Reading a nanobody interface on a nattectin-like lectin, one question at a time

The target is a galactose-specific lectin, nattectin-like, from groupers (Epinephelini); lectins are proteins that recognize sugars. The binder is a nanobody, a single antibody domain that makes most of its contacts through three loops, CDR1, CDR2 and CDR3. Every structure and every gain or loss described here is a computational estimate, not a measurement.

Target sequence: MEEVCEHYPKRSCGRGWEQLDENRCMRIFWAKRNIVGAQKYCGMFGGTLVSLHNSAQMQRVTCLVWRRKFSDSKIWIGTALSDRERQYHNIDGTAVDYTNWYPGLRYSRSKACVESNYKVWGRWHNTDCSEVKHFVCTKALRP

The site on the target combines positive charge with greasy and aromatic surface. Arg15, Lys32 and Arg33 lie in loops, Arg27 in a strand, and Lys40 and Arg68 in helices. Among them are Phe29, Trp30 and Ala31 in a loop and Tyr41, Met44 and Phe45 on a helix.

Starting binder sequence: QVQLQESGGGLVQAGGSLRLSCAASGNIEDLDVLGWYRQAPGKEREFVAAINYDGDTDYADSVKGRFTISRDNAKNTVYLQMNSLKPEDTAVYYCASGDDEYWGQGTQVTVSS

Structure prediction before any mutation:
Amino acid sequence: MEEVCEHYPKRSCGRGWEQLDENRCMRIFWAKRNIVGAQKYCGMFGGTLVSLHNSAQMQRVTCLVWRRKFSDSKIWIGTALSDRERQYHNIDGTAVDYTNWYPGLRYSRSKACVESNYKVWGRWHNTDCSEVKHFVCTKALRP
Amino acid sequence: QVQLQESGGGLVQAGGSLRLSCAASGNIEDLDVLGWYRQAPGKEREFVAAINYDGDTDYADSVKGRFTISRDNAKNTVYLQMNSLKPEDTAVYYCASGDDEYWGQGTQVTVSS
């Protein structure tokens, strides 16, 4: 991770936020919440749980988590299974155009929420939405 | 620099009430979200409640319906009204910025049976 994260240095986005991409700031919080609580917490900052659209964004989020050195590195991301369509969707409404599943993904209505850093840094796994864990919020990059 | 100072803790009987206060001072112009966390002996610190500048609130399931967070923006102070207290609510209560950058020193709440 240290060698990988040298290629994804922290870029400040003001007061403890880091830049994720041209349009978004990101932040991981000490608080542990279930998925609903995590999304509400992000909303208090005018933001949402993170959506990931390419490998560079995935790595920047992964390095953000790695730098915090939490005892549990698994985090909520803003992707969840839609009961209605049996498809994953991004909570922020953006298209799911990138995934990084740990091998062996299986659909499960009881494990509809998505964590990252499952067994391997940056790998995704579906899990129970009621679990509490750290999470990454994003908000719009605004002057 | 921001300072957060809790007050209002103490000893109370089960079923009773307490009101905690958190006064924010210093360079507070960007403090949009303030909240309360608590830590019981031998347990991890856990989220209790948060409020933003516009008055939107969020609560942990364990306190919903019993605790009320409010703020006075003119005084830069956040309050936690704690009703129907239970022994399980015994903890040190910390005021913190929502982005977890600033933490108060904590105030002890002890609920006796």

Binder residues are numbered sequentially along this chain, not by an antibody scheme. In the starting model, four binder acids form salt bridges with the target: Asp30 with Arg15, Glu44 with Lys32, Asp58 with Arg33 and Lys40, and Asp99 with Arg27. Binder Val33 and Ala50 rest against the target's Met44, and Val33 also touches Phe45. Binder framework residues Tyr37, Arg45 and Trp103 lie against the target's Trp30, while Phe47 covers Arg33 and Tyr41. This is the first working design; a substitution joins it only if predicted binding improves.

Asp100 sits in the binder's CDR3. Is D100Y expected to help or hurt? It is expected to hurt, and the working design stays as it is. Asp100's side chain hydrogen-bonds to the backbone of the target's Trp30 and also lies against that residue. The model does not place Tyr100 reliably, so its new contacts cannot be read. A likely reason is that tyrosine is much larger than aspartate and carries no negative charge for this positive site.

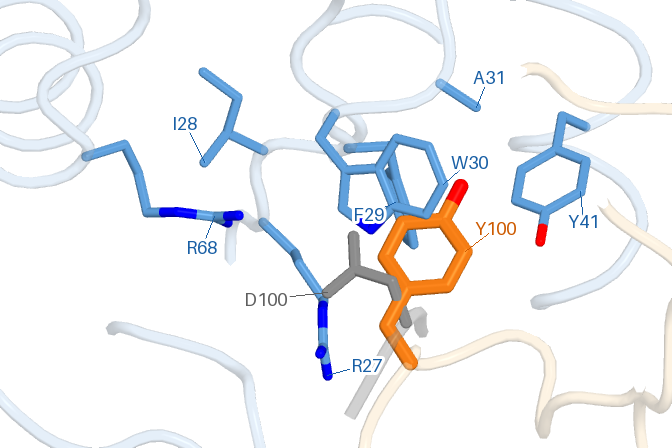
Close-up of D100Y, with the old side chain in gray, the new one in orange and target residues, including Arg27, Trp30 and Arg68, in blue. Each close-up shows one of several predicted models, with close polar atoms joined by dashes; the text follows the consensus of the predictions, so the two can differ.

Two positions earlier in CDR3 is Gly98. What does G98K do? Predicted binding is far weaker, so glycine stays. The backbone of Gly98 hydrogen-bonds to the target's Tyr41, and no trustworthy position emerges for Lys98. Glycine has no side chain, so lysine probably asks for room that this close contact lacks, besides adding positive charge to a positive site.

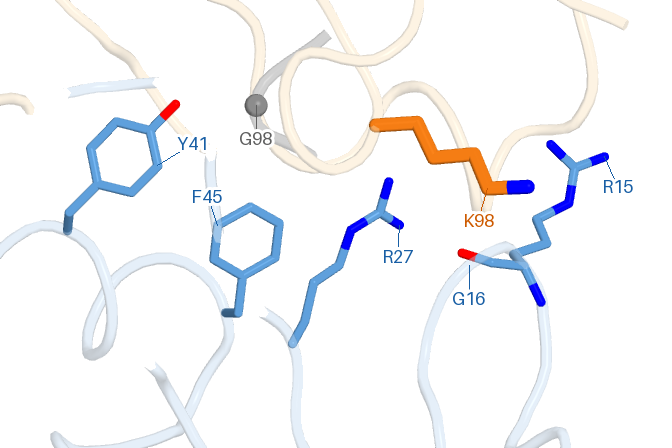
Close-up of G98K laid onto the earlier design's pose, with target residues Arg15, Arg27, Tyr41 and Phe45.

What if both neighboring CDR3 acids are replaced, as D99V/D100W? The pair is predicted to bind far more weakly and is not kept. Asp99 forms a salt bridge with the target's Arg27, hydrogen-bonds to it through its backbone, and touches Phe45; Asp100 holds the backbone of Trp30. The replacements' contacts are too uncertain to describe. Losing two negative charges beside a positive surface plausibly matters, though the pair does not show how much each change costs.

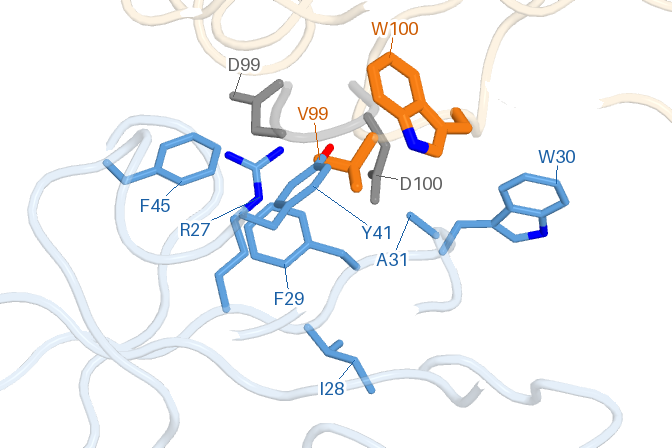
Close-up of D99V/D100W, with target residues Arg27, Trp30, Tyr41 and Phe45.

Val33 belongs to CDR1. Does V33Y strengthen or weaken the design? Predicted binding is far weaker, and valine remains. Val33 rests against the target's Met44 and Phe45, whereas the model gives no dependable placement for Tyr33. The larger aromatic side chain probably does not fit where compact valine does.

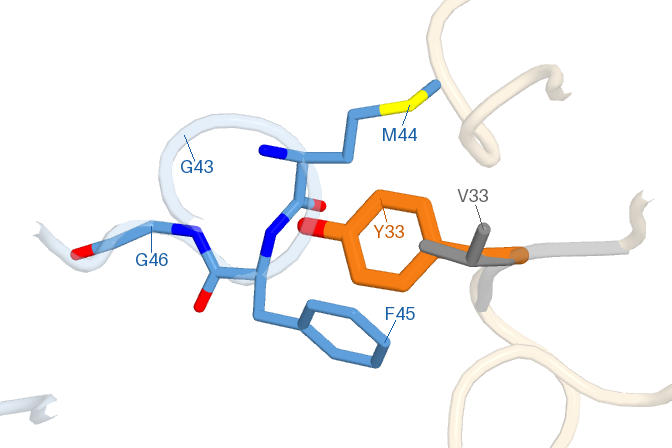
Close-up of V33Y laid onto the earlier design's pose, with target residues Met44 and Phe45.

CDR2 offers another pair, N52L/Y59E. How does it fare? It is expected to hurt, and neither substitution is carried forward. In the working design Asn52 only grazes the target's Met44, and Tyr59 only grazes Arg33. On paper, leucine near methionine and glutamate near arginine both look reasonable, yet the new side chains have no reliable placement. The contacts do not explain the loss or assign it to either change.

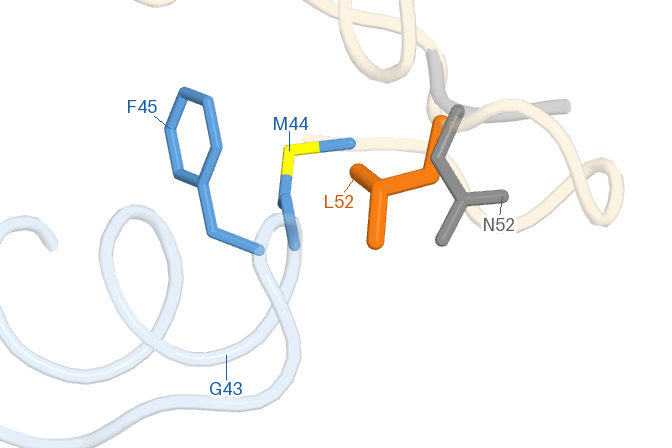
Close-up of N52L laid onto the earlier design's pose, with target residues Met44 and Phe45.

Position 52 changes again in N52M/D58Y, also in CDR2. Better or worse? Far worse, according to the prediction, so the working design is unchanged. Asn52 has only a marginal contact with Met44, but Asp58 forms salt bridges with the target's Arg33 and Lys40. The new arrangement is not resolved with confidence. Tyrosine cannot replace aspartate's charge, which may explain part of the drop, but the two changes are not separated.

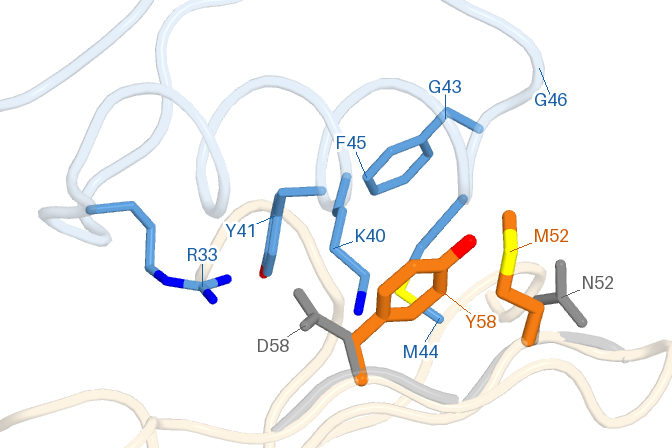
Close-up of N52M/D58Y laid onto the earlier design's pose, with target residues Arg33, Lys40, Tyr41 and Met44.

Ala50, at the start of CDR2, can be trimmed to nothing but backbone. What follows from A50G? Predicted binding is weaker, and alanine stays. Ala50 touches the target's Met44; what Gly50 does instead remains unclear in the model. Glycine lacks even alanine's methyl group, so the likely cost is a small piece of greasy contact.

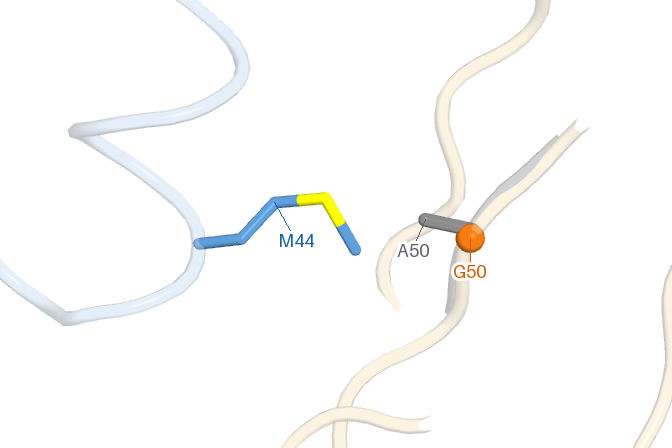
Close-up of A50G, with target residue Met44.

Back in CDR1, would a different aromatic suit position 33, as in V33W? It is expected to hurt badly, and Val33 is retained. The contacts at stake are again those with the target's Met44 and Phe45, and Trp33 has no dependable pose. Tryptophan is larger still than tyrosine, so lack of room is again the simplest inference.

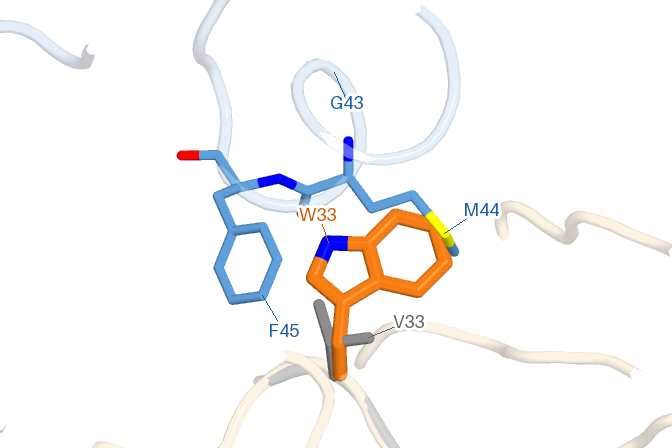
Close-up of V33W laid onto the earlier design's pose, with target residues Met44 and Phe45.

Glu101 lies near the end of CDR3. What becomes of the design when E101R reverses its charge? Predicted binding is far stronger, and Arg101 joins the working design. Glu101 makes only slight contact with the target's Arg15 and Arg27. Arg101 rests against Arg15, but it also sits near both arginines with the same charge, and the salt bridge between Asp99 and Arg27 disappears. Simple charge matching would not predict this gain, and the listed contacts do not account for it.

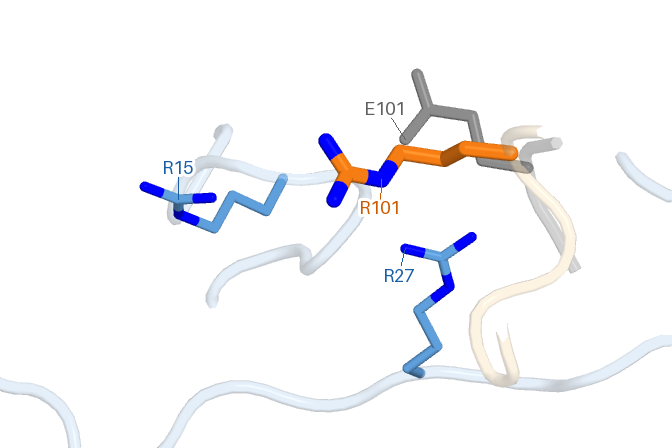
Close-up of E101R, with target residues Arg15 and Arg27.

Now consider Y59Q/G98W, one substitution in CDR2 and one in CDR3. Does the pair help? Predicted binding is far weaker, and both original residues stay. Each of them hydrogen-bonds through its backbone, Tyr59 to the target's Arg33 and Gly98 to Tyr41. The replacements cannot be positioned confidently. Tryptophan's bulk at the glycine position is a plausible cause, in line with the loss from G98K alone, but this pair does not isolate it.

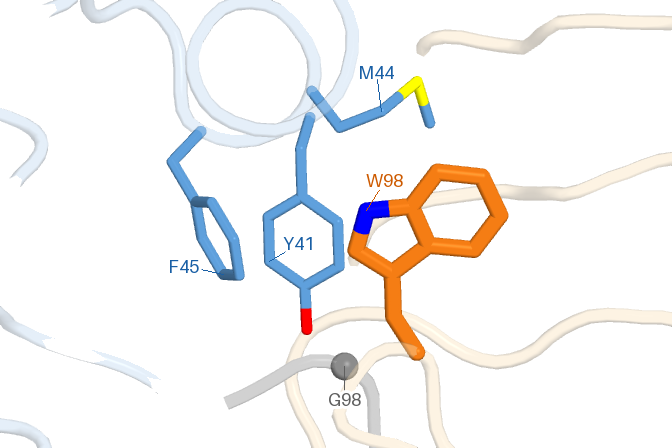
Close-up of G98W, with target residues Tyr41, Met44 and Phe45.

E29L/N52S changes CDR1 and CDR2 together. Which way does it move the design? Predicted binding is stronger, and both substitutions are kept. Glu29 had little contact with the target's Arg15, while Leu29 lies against it. Ser52 touches Met44 less than Asn52 did, but Ala50 now rests on that methionine, and Glu44 gains a hydrogen bond to Ser71. Asp100 loses a salt bridge with Arg68. The smaller Ser52 may give Ala50 better access to Met44, though the gain cannot be credited to either substitution alone.

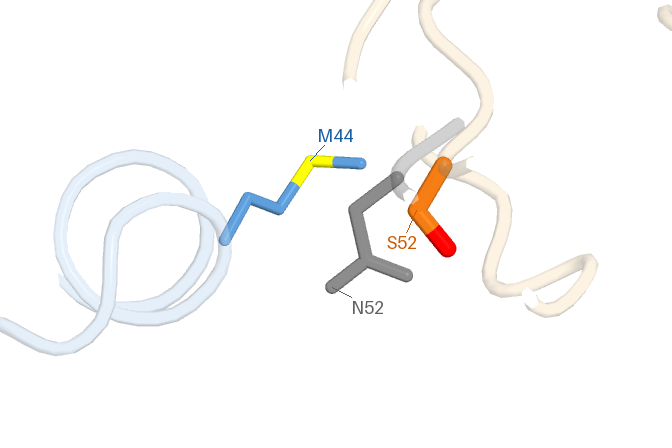
Close-up of N52S, with target residue Met44.

Serine and threonine differ by one methyl group. Does S52T matter in CDR2? It does: predicted binding is far weaker, and Ser52 stays. Ser52 lies at the edge of the target's Met44, but the model of the threonine variant puts the binder in a different pose, with Thr52 against Tyr102 and Val120. The added methyl may be poorly tolerated in the original pose, but the contacts do not show why so small a change has so large an effect.

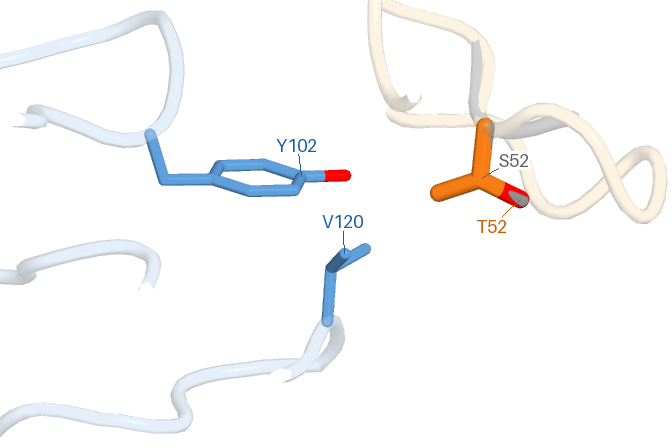
Close-up of S52T, with the old binder laid onto the new pose and target residues Tyr102 and Val120.

What about D32E/A50L, which lengthens one side chain in CDR1 and another in CDR2? Predicted binding is stronger, so both enter the working design. Residue 32 has no steady contact with the target before or after. Ala50 touches Met44, while Leu50 reaches both Met44 and Tyr41. Leucine's larger greasy surface is a reasonable explanation, but D32E came with it, so the credit remains shared.

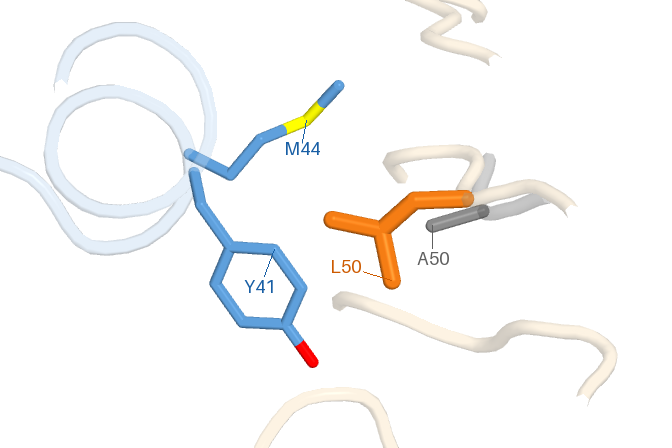
Close-up of A50L, with target residues Tyr41 and Met44.

Does the design tolerate D56N/G98D, which removes an acid from CDR2 and adds one to CDR3? The pair is expected to hurt severely and is set aside. Asp56 rests against the target's Met44, and Gly98 keeps its backbone hydrogen bond to Tyr41. The model leaves both new side chains without a firm position. Even a modest side chain may crowd position 98, though the loss of Asp56 could also contribute.

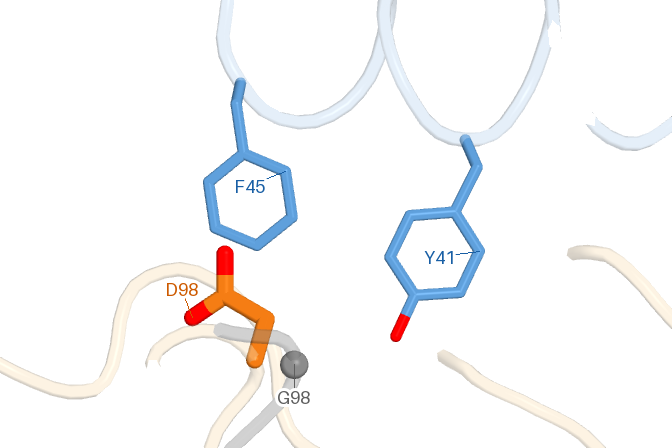
Close-up of G98D laid onto the earlier design's pose, with target residues Tyr41 and Phe45.

Asp99 can also be changed alone. How much does D99G alter? A great deal: predicted binding is far weaker, and Asp99 stays. In the current model its backbone hydrogen-bonds to the target's Arg27 and its side chain lies against Phe45. Gly99 has no reliable placement. Glycine removes both the side chain and its negative charge near Arg27, and either loss could matter.

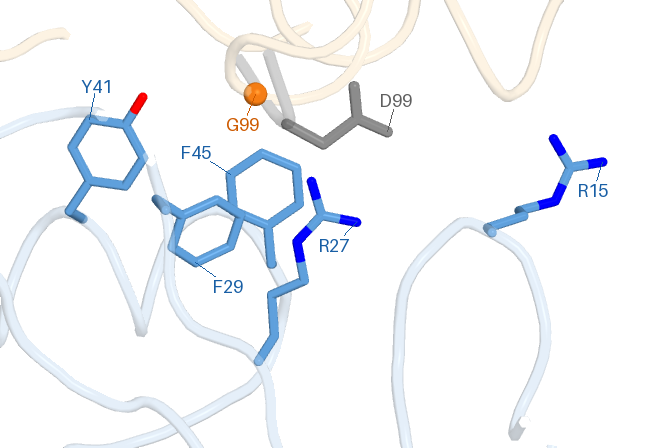
Close-up of D99G laid onto the earlier design's pose, with target residues Arg15, Arg27, Tyr41 and Phe45.

D30W/D56M replaces an acid in CDR1 and another in CDR2 with large, uncharged side chains. Is that a good exchange? Predicted binding is far weaker, so both aspartates remain. Asp30 forms a salt bridge with the target's Arg15; Trp30 of the binder merely rests against that arginine. Met56 still touches Met44, as Asp56 did, and Arg101 is no longer close to Arg15. Losing the salt bridge is a plausible cause, but the two substitutions are not tested apart.

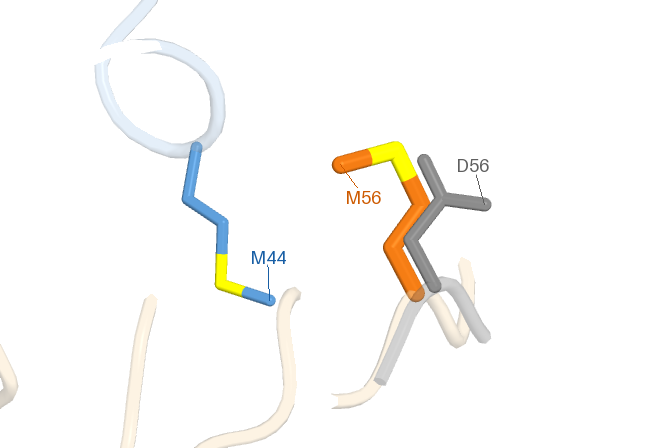
Close-up of D56M, with target residue Met44.

What does G98D/D100E do in CDR3, where one change adds an acid and the other only lengthens one? It is expected to hurt greatly, and the working design keeps Gly98 and Asp100. Gly98 offers its backbone to Tyr41, while Asp100 pairs with Arg27 and hydrogen-bonds to the backbone of Trp30. The new contacts cannot be assigned. Glu100 keeps the charge but is longer, and Asp98 adds bulk where glycine had none; either may disturb the fit.

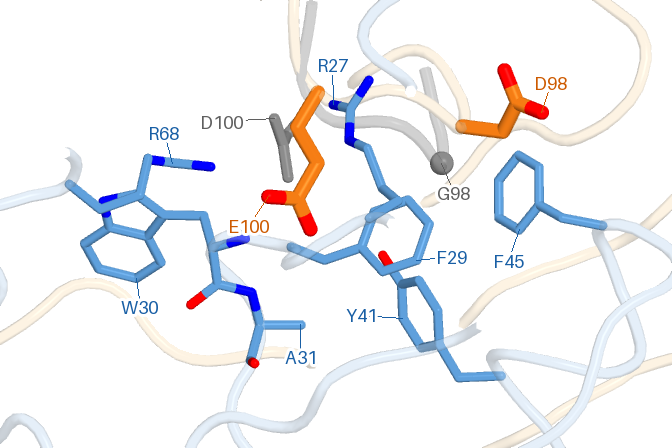
Close-up of G98D/D100E laid onto the earlier design's pose, with target residues Arg27, Trp30, Tyr41 and Arg68.

No substitution remains to be weighed, so the working design is the best overall. It carries E29L, D32E, A50L, N52S and E101R, and its predicted binding is far stronger than that of the starting design.

Best binder sequence: QVQLQESGGGLVQAGGSLRLSCAASGNILDLEVLGWYRQAPGKEREFVALISYDGDTDYADSVKGRFTISRDNAKNTVYLQMNSLKPEDTAVYYCASGDDRYWGQGTQVTVSS

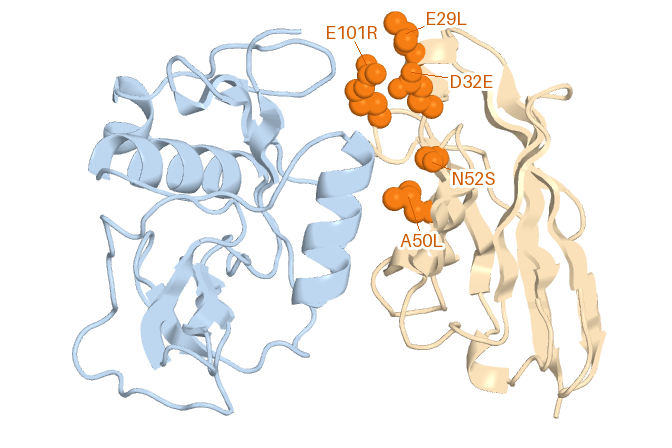
The whole complex, with the target in pale blue, the binder in pale orange and the side chains that differ from the start as orange spheres.

What does this target want from a binder? The predictions favor a tightly fitted CDR3. Position 98 should stay glycine: lysine alone is predicted to be very costly, and tryptophan and aspartate fail in pairs. Position 99 favors aspartate, since glycine alone is expected to hurt badly. Position 100 also favors aspartate, beside Arg27 and Trp30; tyrosine alone weakens the prediction, while tryptophan and glutamate fail only in company. Arginine at 101 is strongly favored over glutamate, despite its positive neighbors, a reminder that counting charges is not enough.

Around Met44, the predictions favor compact, greasy side chains. Valine suits position 33, where tyrosine and tryptophan each fail alone. Position 50 should not shrink to glycine, and leucine looks promising, though it arrived with D32E. Position 52 seems to want a small polar residue: serine entered alongside E29L, and threonine alone then undoes much of the predicted benefit.

Acids at 30 and 58 match the target's Arg15, Arg33 and Lys40, and replacing them is best avoided, although both were tested only in pairs. The same caution applies to Asp56 beside Met44. Leucine at 29 can rest against Arg15, but its own contribution is unproven. In the framework, Glu44 pairs with Lys32, while Tyr37, Arg45 and Phe47 contact Tyr41, Trp30 and Arg33; none of these was varied, so keeping them is prudent rather than demonstrated. Overall, the predictions favor well-placed acids, modest greasy contacts and a bare glycine at 98, and they warn against bulk where the fit is close.